Nanobody substitutions against a cyanobacterial Crp/Fnr family transcriptional regulator

Target sequence: MTVSSANVPAIAIEAIVQRIFAFRQITPLDRRLLKSAMLSANRLNEKDRCQINRVHQGIQDGLILVVE

Starting nanobody, numbered sequentially along the chain: QVQLVESGGGSVQAGGSLRLSCAASGKTSSIKAVGWFRQAPGKEREGVAALLANFGFDYYADSVKGRFTVSLDNAKNTVYLQMNSLKPEDTALYYCAAGTTFLGGGLSPEDYDYWGQGTQVTVSA

The predicted pose of the binder on its target:
Amino acid sequence: MTVSSANVPAIAIEAIVQRIFAFRQITPLDRRLLKSAMLSANRLNEKDRCQINRVHQGIQDGLILVVE
Amino acid sequence: QVQLVESGGGSVQAGGSLRLSCAASGKTSSIKAVGWFRQAPGKEREGVAALLANFGFDYYADSVKGRFTVSLDNAKNTVYLQMNSLKPEDTALYYCAAGTTFLGGGLSPEDYDYWGQGTQVTVSA
């Protein structure tokens, strides 16, 4: 298991999700960042899948507003 | 638990358009992603377009970008693939697929749990 270096792109899925829940909104920038992170992964690890599922459920339940 | 039925395939001249439909039934609230795949004779199945529910993320194979559009009608539990500017190389059996987990990029067939039987699209020169 490789320890992450200081140069890794700092916008991890967890950080994006934390912002979304803090503001209870998902913005176009959030969507672009999440899409990019998901496309660059061959397969999401369990932690990241759980975080993406939290956002999906929050939108479905009306807790997270989709901002255009 | 999820059933998918494709329709809308057919024969068309190059440059024409078709719209494929995929009606989902059963436990549709569990669907997190829907995708369109195709397989031409002698080739591997390839991802064409995908849509992640609730995020509005759409993904396209490079060969169809700008020509194909995936969309969802939540009220009808139906996914569409609008195919414009069709080319003979688009000829294939087209499959609708549904995934209930977020495993990775939306164009990998192993990320999808449920599959339709396919609808044939034939594009003549």

All structures and binding effects described here came from computation, and none was measured.

Mutant 1. The verdict on S29L/Y59E/L103W was reduced predicted binding relative to the starting design. Binder Y59 had rested against target K35 and L39, while binder L103 had lain against target R49 and shared a backbone hydrogen bond with target L44. Binder S29 had only grazed target Q60. The mutant could not be placed reliably on the target, so its contacts were unknown and no single substitution could be blamed. The starting sequence remained the working design.

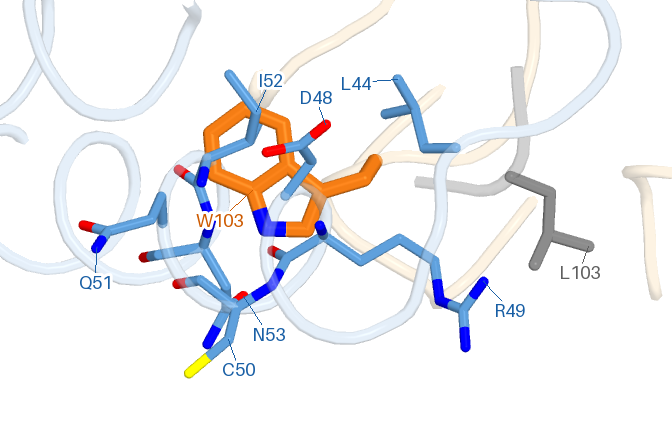
L103W overlaid on the earlier pose near target L44, R49, I52 and N53, with the old side chain in gray, the new one in orange and target residues in blue. Dashes in these pictures mark polar contacts in a single prediction; some don't hold up in repeat predictions, and the text doesn't count them.

Mutant 2. The predicted binding outcome for F57I, compared with the working design, was a gain. In CDR2, binder F57 had covered the helical target residues R31, L34, K35 and M38. Isoleucine kept the first three and gave up M38. A smaller hydrophobic group could evidently sit against the leucine and the aliphatic stems of the basic residues, though the contacts did not explain why it did better. F57I was carried forward.

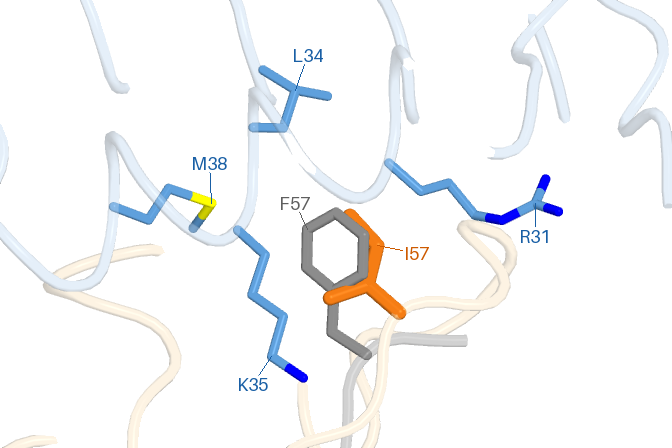
F57I beside target R31, L34, K35 and M38.

Mutant 3. Next came G106V, which tended to leave modelled binding about where it was. Binder G106, in CDR3, had no persistent contact, and valine only brushed target M38. Elsewhere, binder N54 gained a hydrogen bond to the backbone of target H56, with no clear benefit. The substitution was not kept.

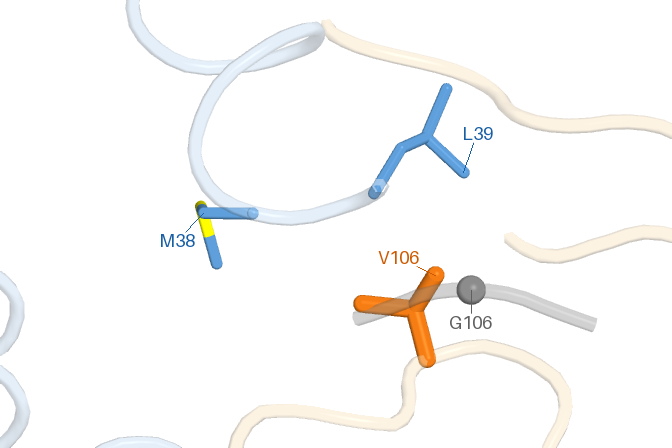
G106V near target M38 and L39.

Mutant 4. The verdict on G56D was weaker predicted binding. Binder position 56 made only glancing contact with target R31 as either residue, so the new carboxylate found no salt bridge. Binder F102 also lost its contact with target N53. The CDR2 loop may have depended on the backbone freedom of glycine, and G56 was retained.

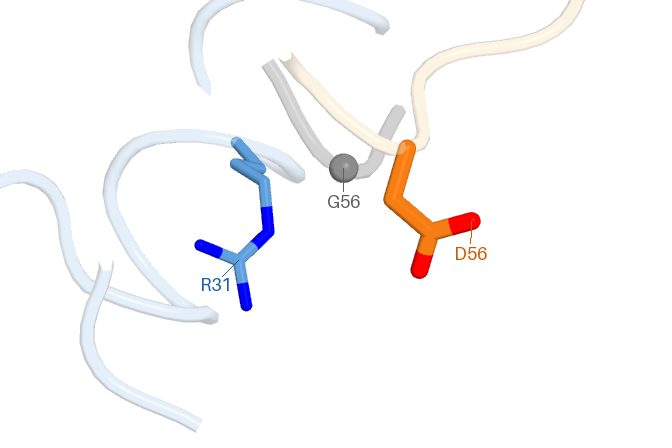
G56D near target R31.

Mutant 5. For K32W, the computed binding outcome against the working design was a large loss. Binder K32, in CDR1, had lain against target H56. With tryptophan there was no dependable pose to inspect. A rigid, bulky ring presumably fitted poorly where a slender, flexible, positively charged chain had been, and the mutant was dropped.

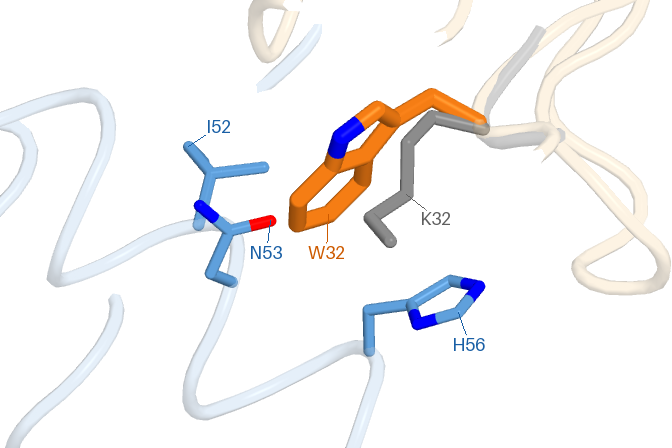
K32W overlaid on the earlier pose near target I52, N53 and H56.

Mutant 6. N54Q/D58T tended to worsen predicted binding. Glutamine still touched target H56 and I59 but lacked the hydrogen bond that binder N54 had made to H56. Binder T58 preserved the bond from its backbone to target K35, though it removed a negative charge near that lysine. Binder F55 also came away from target L34. Either substitution could have been responsible, and neither was kept.

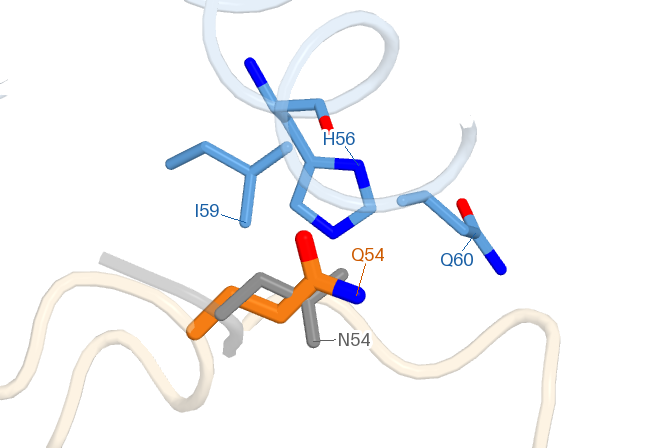
N54Q beside target H56, I59 and Q60.

Mutant 7. The verdict on G104L/G105W was a drop in modelled binding. Both CDR3 glycines had skimmed target M38, and G104 had also grazed target L44. Binder L104 now reached target N42 and R43, and binder W105 settled against target M38 and L39. The added contact did not pay, perhaps because the loop needed glycine to adopt its shape. Both glycines stayed.

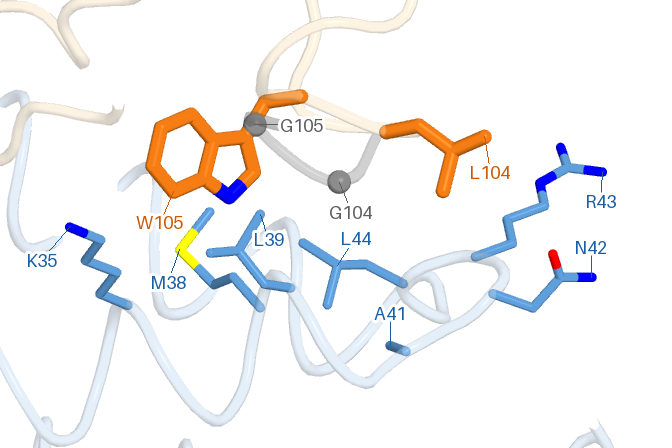
G104L/G105W near target M38, L39, N42, R43 and L44.

Mutant 8. The predicted binding outcome for A53P, relative to the working design, was a loss. Binder A53 had been in marginal contact with target H56, and proline had no lasting contact. The larger changes were in CDR3, where binder F102 left target N53 and H56, and binder L103 lost its backbone hydrogen bond with target L44. In this background, stiffening CDR2 appeared to disturb the seating of the neighboring loop. Alanine was retained.

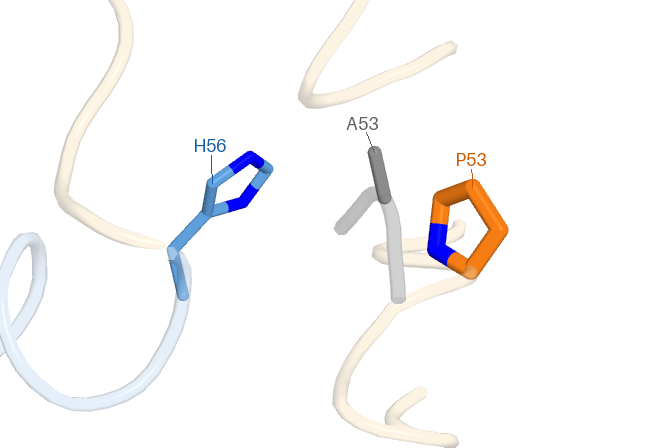
A53P near target H56.

Mutant 9. T101D tended to improve predicted binding. Binder T101 had made no consistent contact, whereas aspartate formed a salt bridge with target R49 and a hydrogen bond to target N53. Binder K32 also gained a hydrogen bond to N53, and binder L103 came against target R43. A short acidic side chain seemed well matched to the basic and polar groups on this helix. T101D joined F57I in the working design.

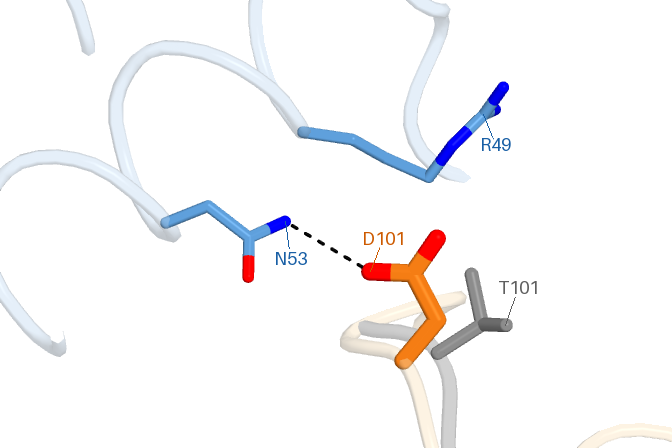
T101D beside target R49 and N53.

Mutant 10. The verdict on L103I was essentially unchanged predicted binding. Like leucine, binder I103 lay against target R43 and shared a backbone hydrogen bond with target L44. That bond needed no particular side-chain atoms, which probably helped the position accept an isomer of similar size. Leucine was kept.

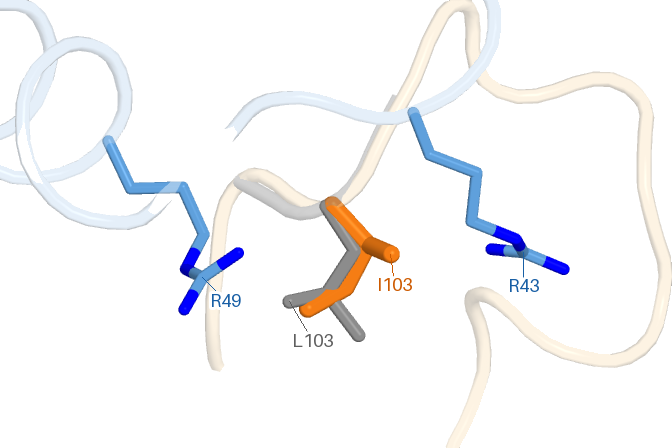
L103I near target R43 and R49.

Mutant 11. For I57D, the modelled binding outcome against the working design was a large loss. Aspartate formed a salt bridge with target R31 but gave up the packing of binder I57 against target R31, L34 and K35, and the nanobody shifted. Binder K32 lost target N53 and H56, and binder L52 lost target M38. New contacts from binder F55, F102 and L103 did not compensate. The site apparently needed hydrophobic cover more than charge pairing, so isoleucine stayed.

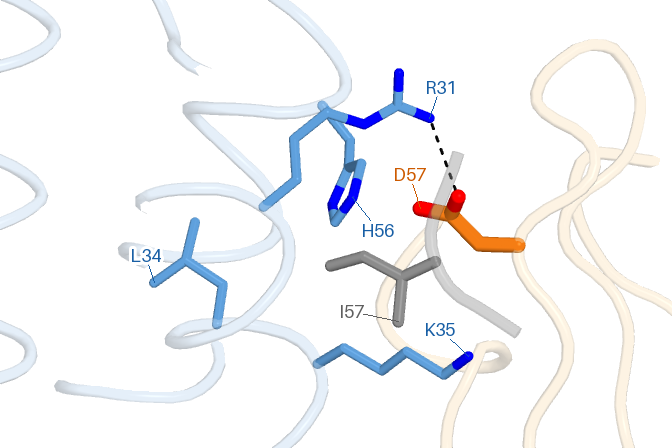
I57D near target R31, L34, K35 and H56.

Mutant 12. N54G/I57F tended to strengthen predicted binding. Glycine surrendered the hydrogen bond from binder N54 to target H56 and its contact with target I59, while the restored binder F57 reached target M38 again. CDR3 engaged further, with binder L103 against target R49 and new hydrogen bonds from the backbones of binder G105 and E110 to target M38 and R43, respectively. Binder K32 slipped off target H56, and binder F55 off target I26. Since isoleucine had earlier outperformed phenylalanine, N54G or the altered background may have mattered, but the two substitutions were not separated. Both were carried forward.

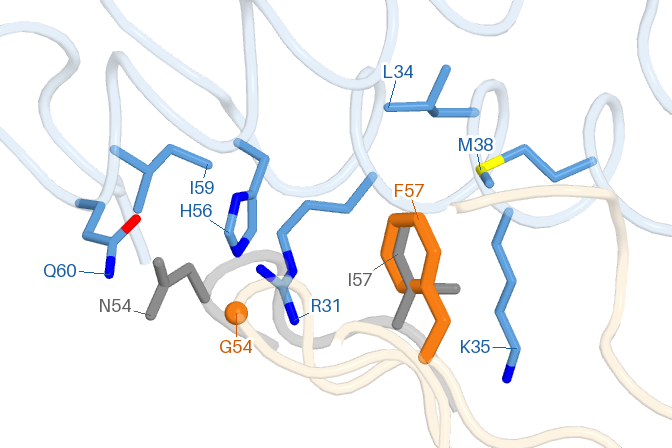
N54G/I57F near target R31, L34, K35, M38, H56 and I59.

Mutant 13. The verdict on A53P, retried in the current working design, was improved predicted binding. Proline again gave up the faint contact of binder A53 with target H56. This time the CDR3 contacts survived, and binder F102 added target M38. The effect was probably indirect, through loop shape. The adjacent binder G54 may have let CDR2 accommodate proline, although positions 57 and 101 had also changed since mutant 8. A53P was adopted.

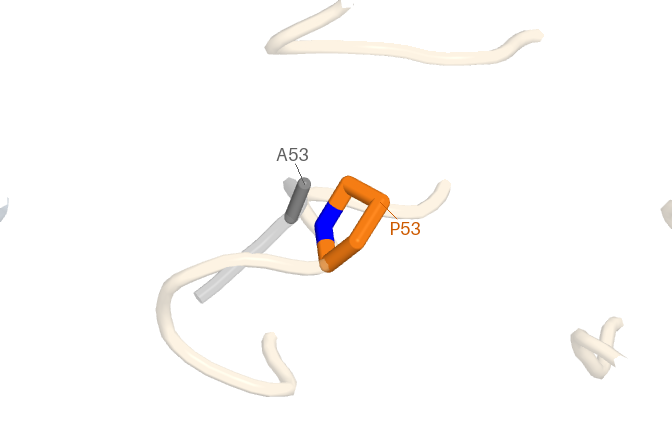
A53P, with no target residue close enough to be drawn.

Mutant 14. The computed binding outcome for F55W, compared with the working design, was a large loss. Binder F55 had nestled among target L34, I52, V55, H56 and I59. Tryptophan traded I59 for target M38 and added a hydrogen bond from its backbone to target R31. Meanwhile, the hydrogen bonds from binder K32 to target N53 and from binder Y59 to the backbone of target K35 disappeared. The larger ring was probably too big for this largely hydrophobic site and displaced its neighbors. F55 was retained.

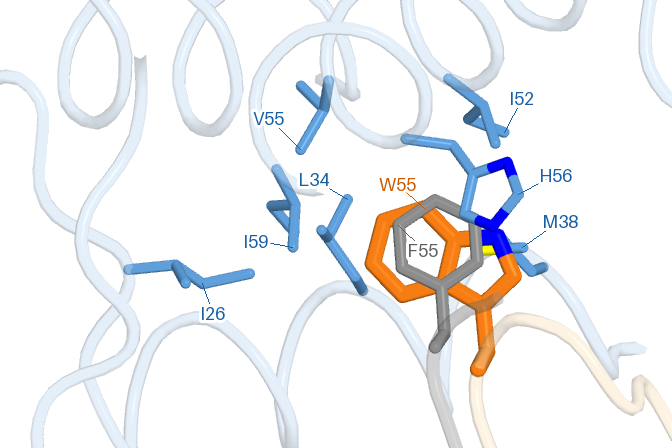
F55W among target L34, M38, I52, V55, H56 and I59.

Mutant 15. Y59G/G104M tended to worsen predicted binding severely. Binder Y59 had lain against target K35 and L39 and hydrogen-bonded to the K35 backbone, whereas glycine hardly reached L39. Binder M104 moved against target N42 and R43, as leucine had in mutant 7. New contacts from binder L52 to target L39 and from binder F55 to target M38 did not make up the difference. Removing the tyrosine was a plausible cause, but filling position 104 could also have contributed. Neither substitution was kept.

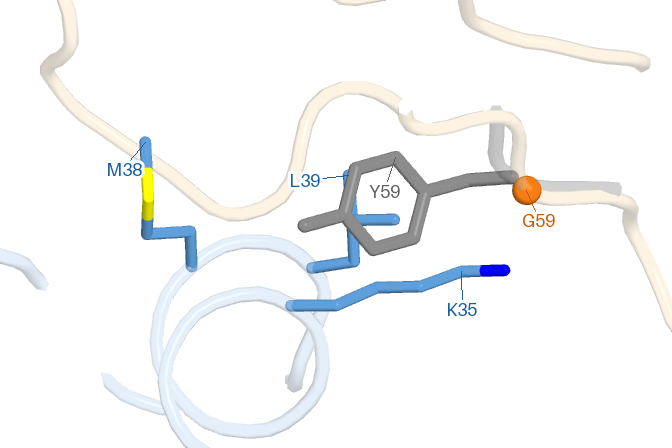
Y59G near target K35, M38 and L39.

Mutant 16. The verdict on K32R/F102Y/G106V was improved predicted binding. Binder R32 kept the hydrogen bond to target N53 and regained contact with target H56. Binder Y102 preserved the ring contacts with target M38, I52, N53 and H56, and added a hydrogen bond to H56, as its new hydroxyl would allow. Binder V106 rested on target L39, where glycine had made no regular contact. G106V alone had been neutral in an earlier background, and the gain could not be assigned to any one substitution. All three were carried forward.

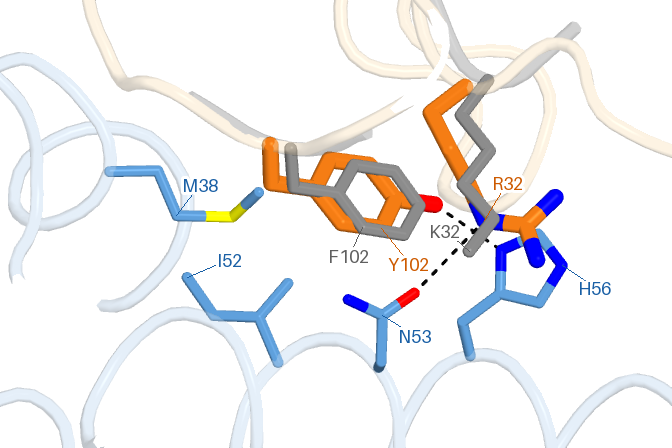
K32R and F102Y near target M38, I52, N53 and H56.

Mutant 16 was the best design overall, with a confidently modelled interface and far better predicted binding than the start. It carried K32R/A53P/N54G/T101D/F102Y/G106V, and position 57 had returned to phenylalanine.

Final sequence: QVQLVESGGGSVQAGGSLRLSCAASGKTSSIRAVGWFRQAPGKEREGVAALLPGFGFDYYADSVKGRFTVSLDNAKNTVYLQMNSLKPEDTALYYCAAGTDYLGGVLSPEDYDYWGQGTQVTVSA

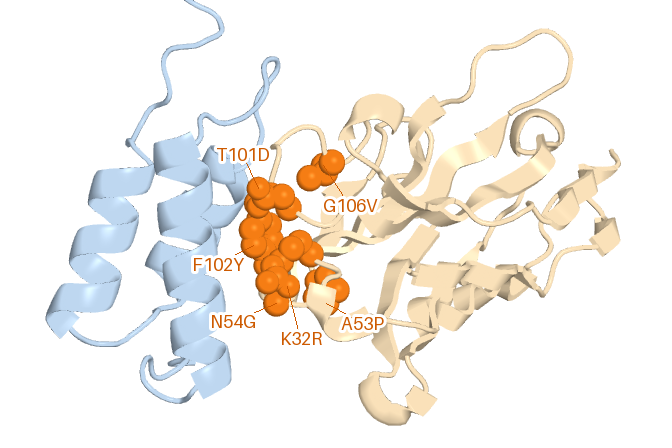
The whole final complex, with the target in pale blue, the binder in pale orange and side chains that differ from the start as orange spheres.

Taken together, the predictions favored hydrophobic cover of moderate size on the target helices. Binder F55 occupied the site formed by target L34, M38, I52, V55, H56 and I59, and phenylalanine or isoleucine at binder 57 covered target R31, L34 and K35. Binder Y59 lay across target K35 and L39, and the ring at binder 102 spanned target M38, I52, N53 and H56. Leucine or isoleucine served at binder 103, whose backbone paired with target L44.

Around that core, the models favored well-placed charges and hydrogen bonds. The clearest case was aspartate at binder 101, facing target R49 and N53. A long basic side chain at binder 32 reached target N53 and H56. Binder D58 and D111 formed salt bridges with target K35 and R43 in the final model, though their contributions were not isolated. Glycine appeared to suit binder 56, 104 and 105, and proline at binder 53 helped only in the later background containing G54.

The predictions argued against tryptophan at binder 32 or 55 and against aspartate at binder 56 or 57, even with target R31 close by. With less certainty, because the substitutions came in combination, they also disfavored removing binder Y59 or putting bulky side chains at binder 103 to 105. New contacts were a poor guide when they came at the cost of existing packing or loop shape.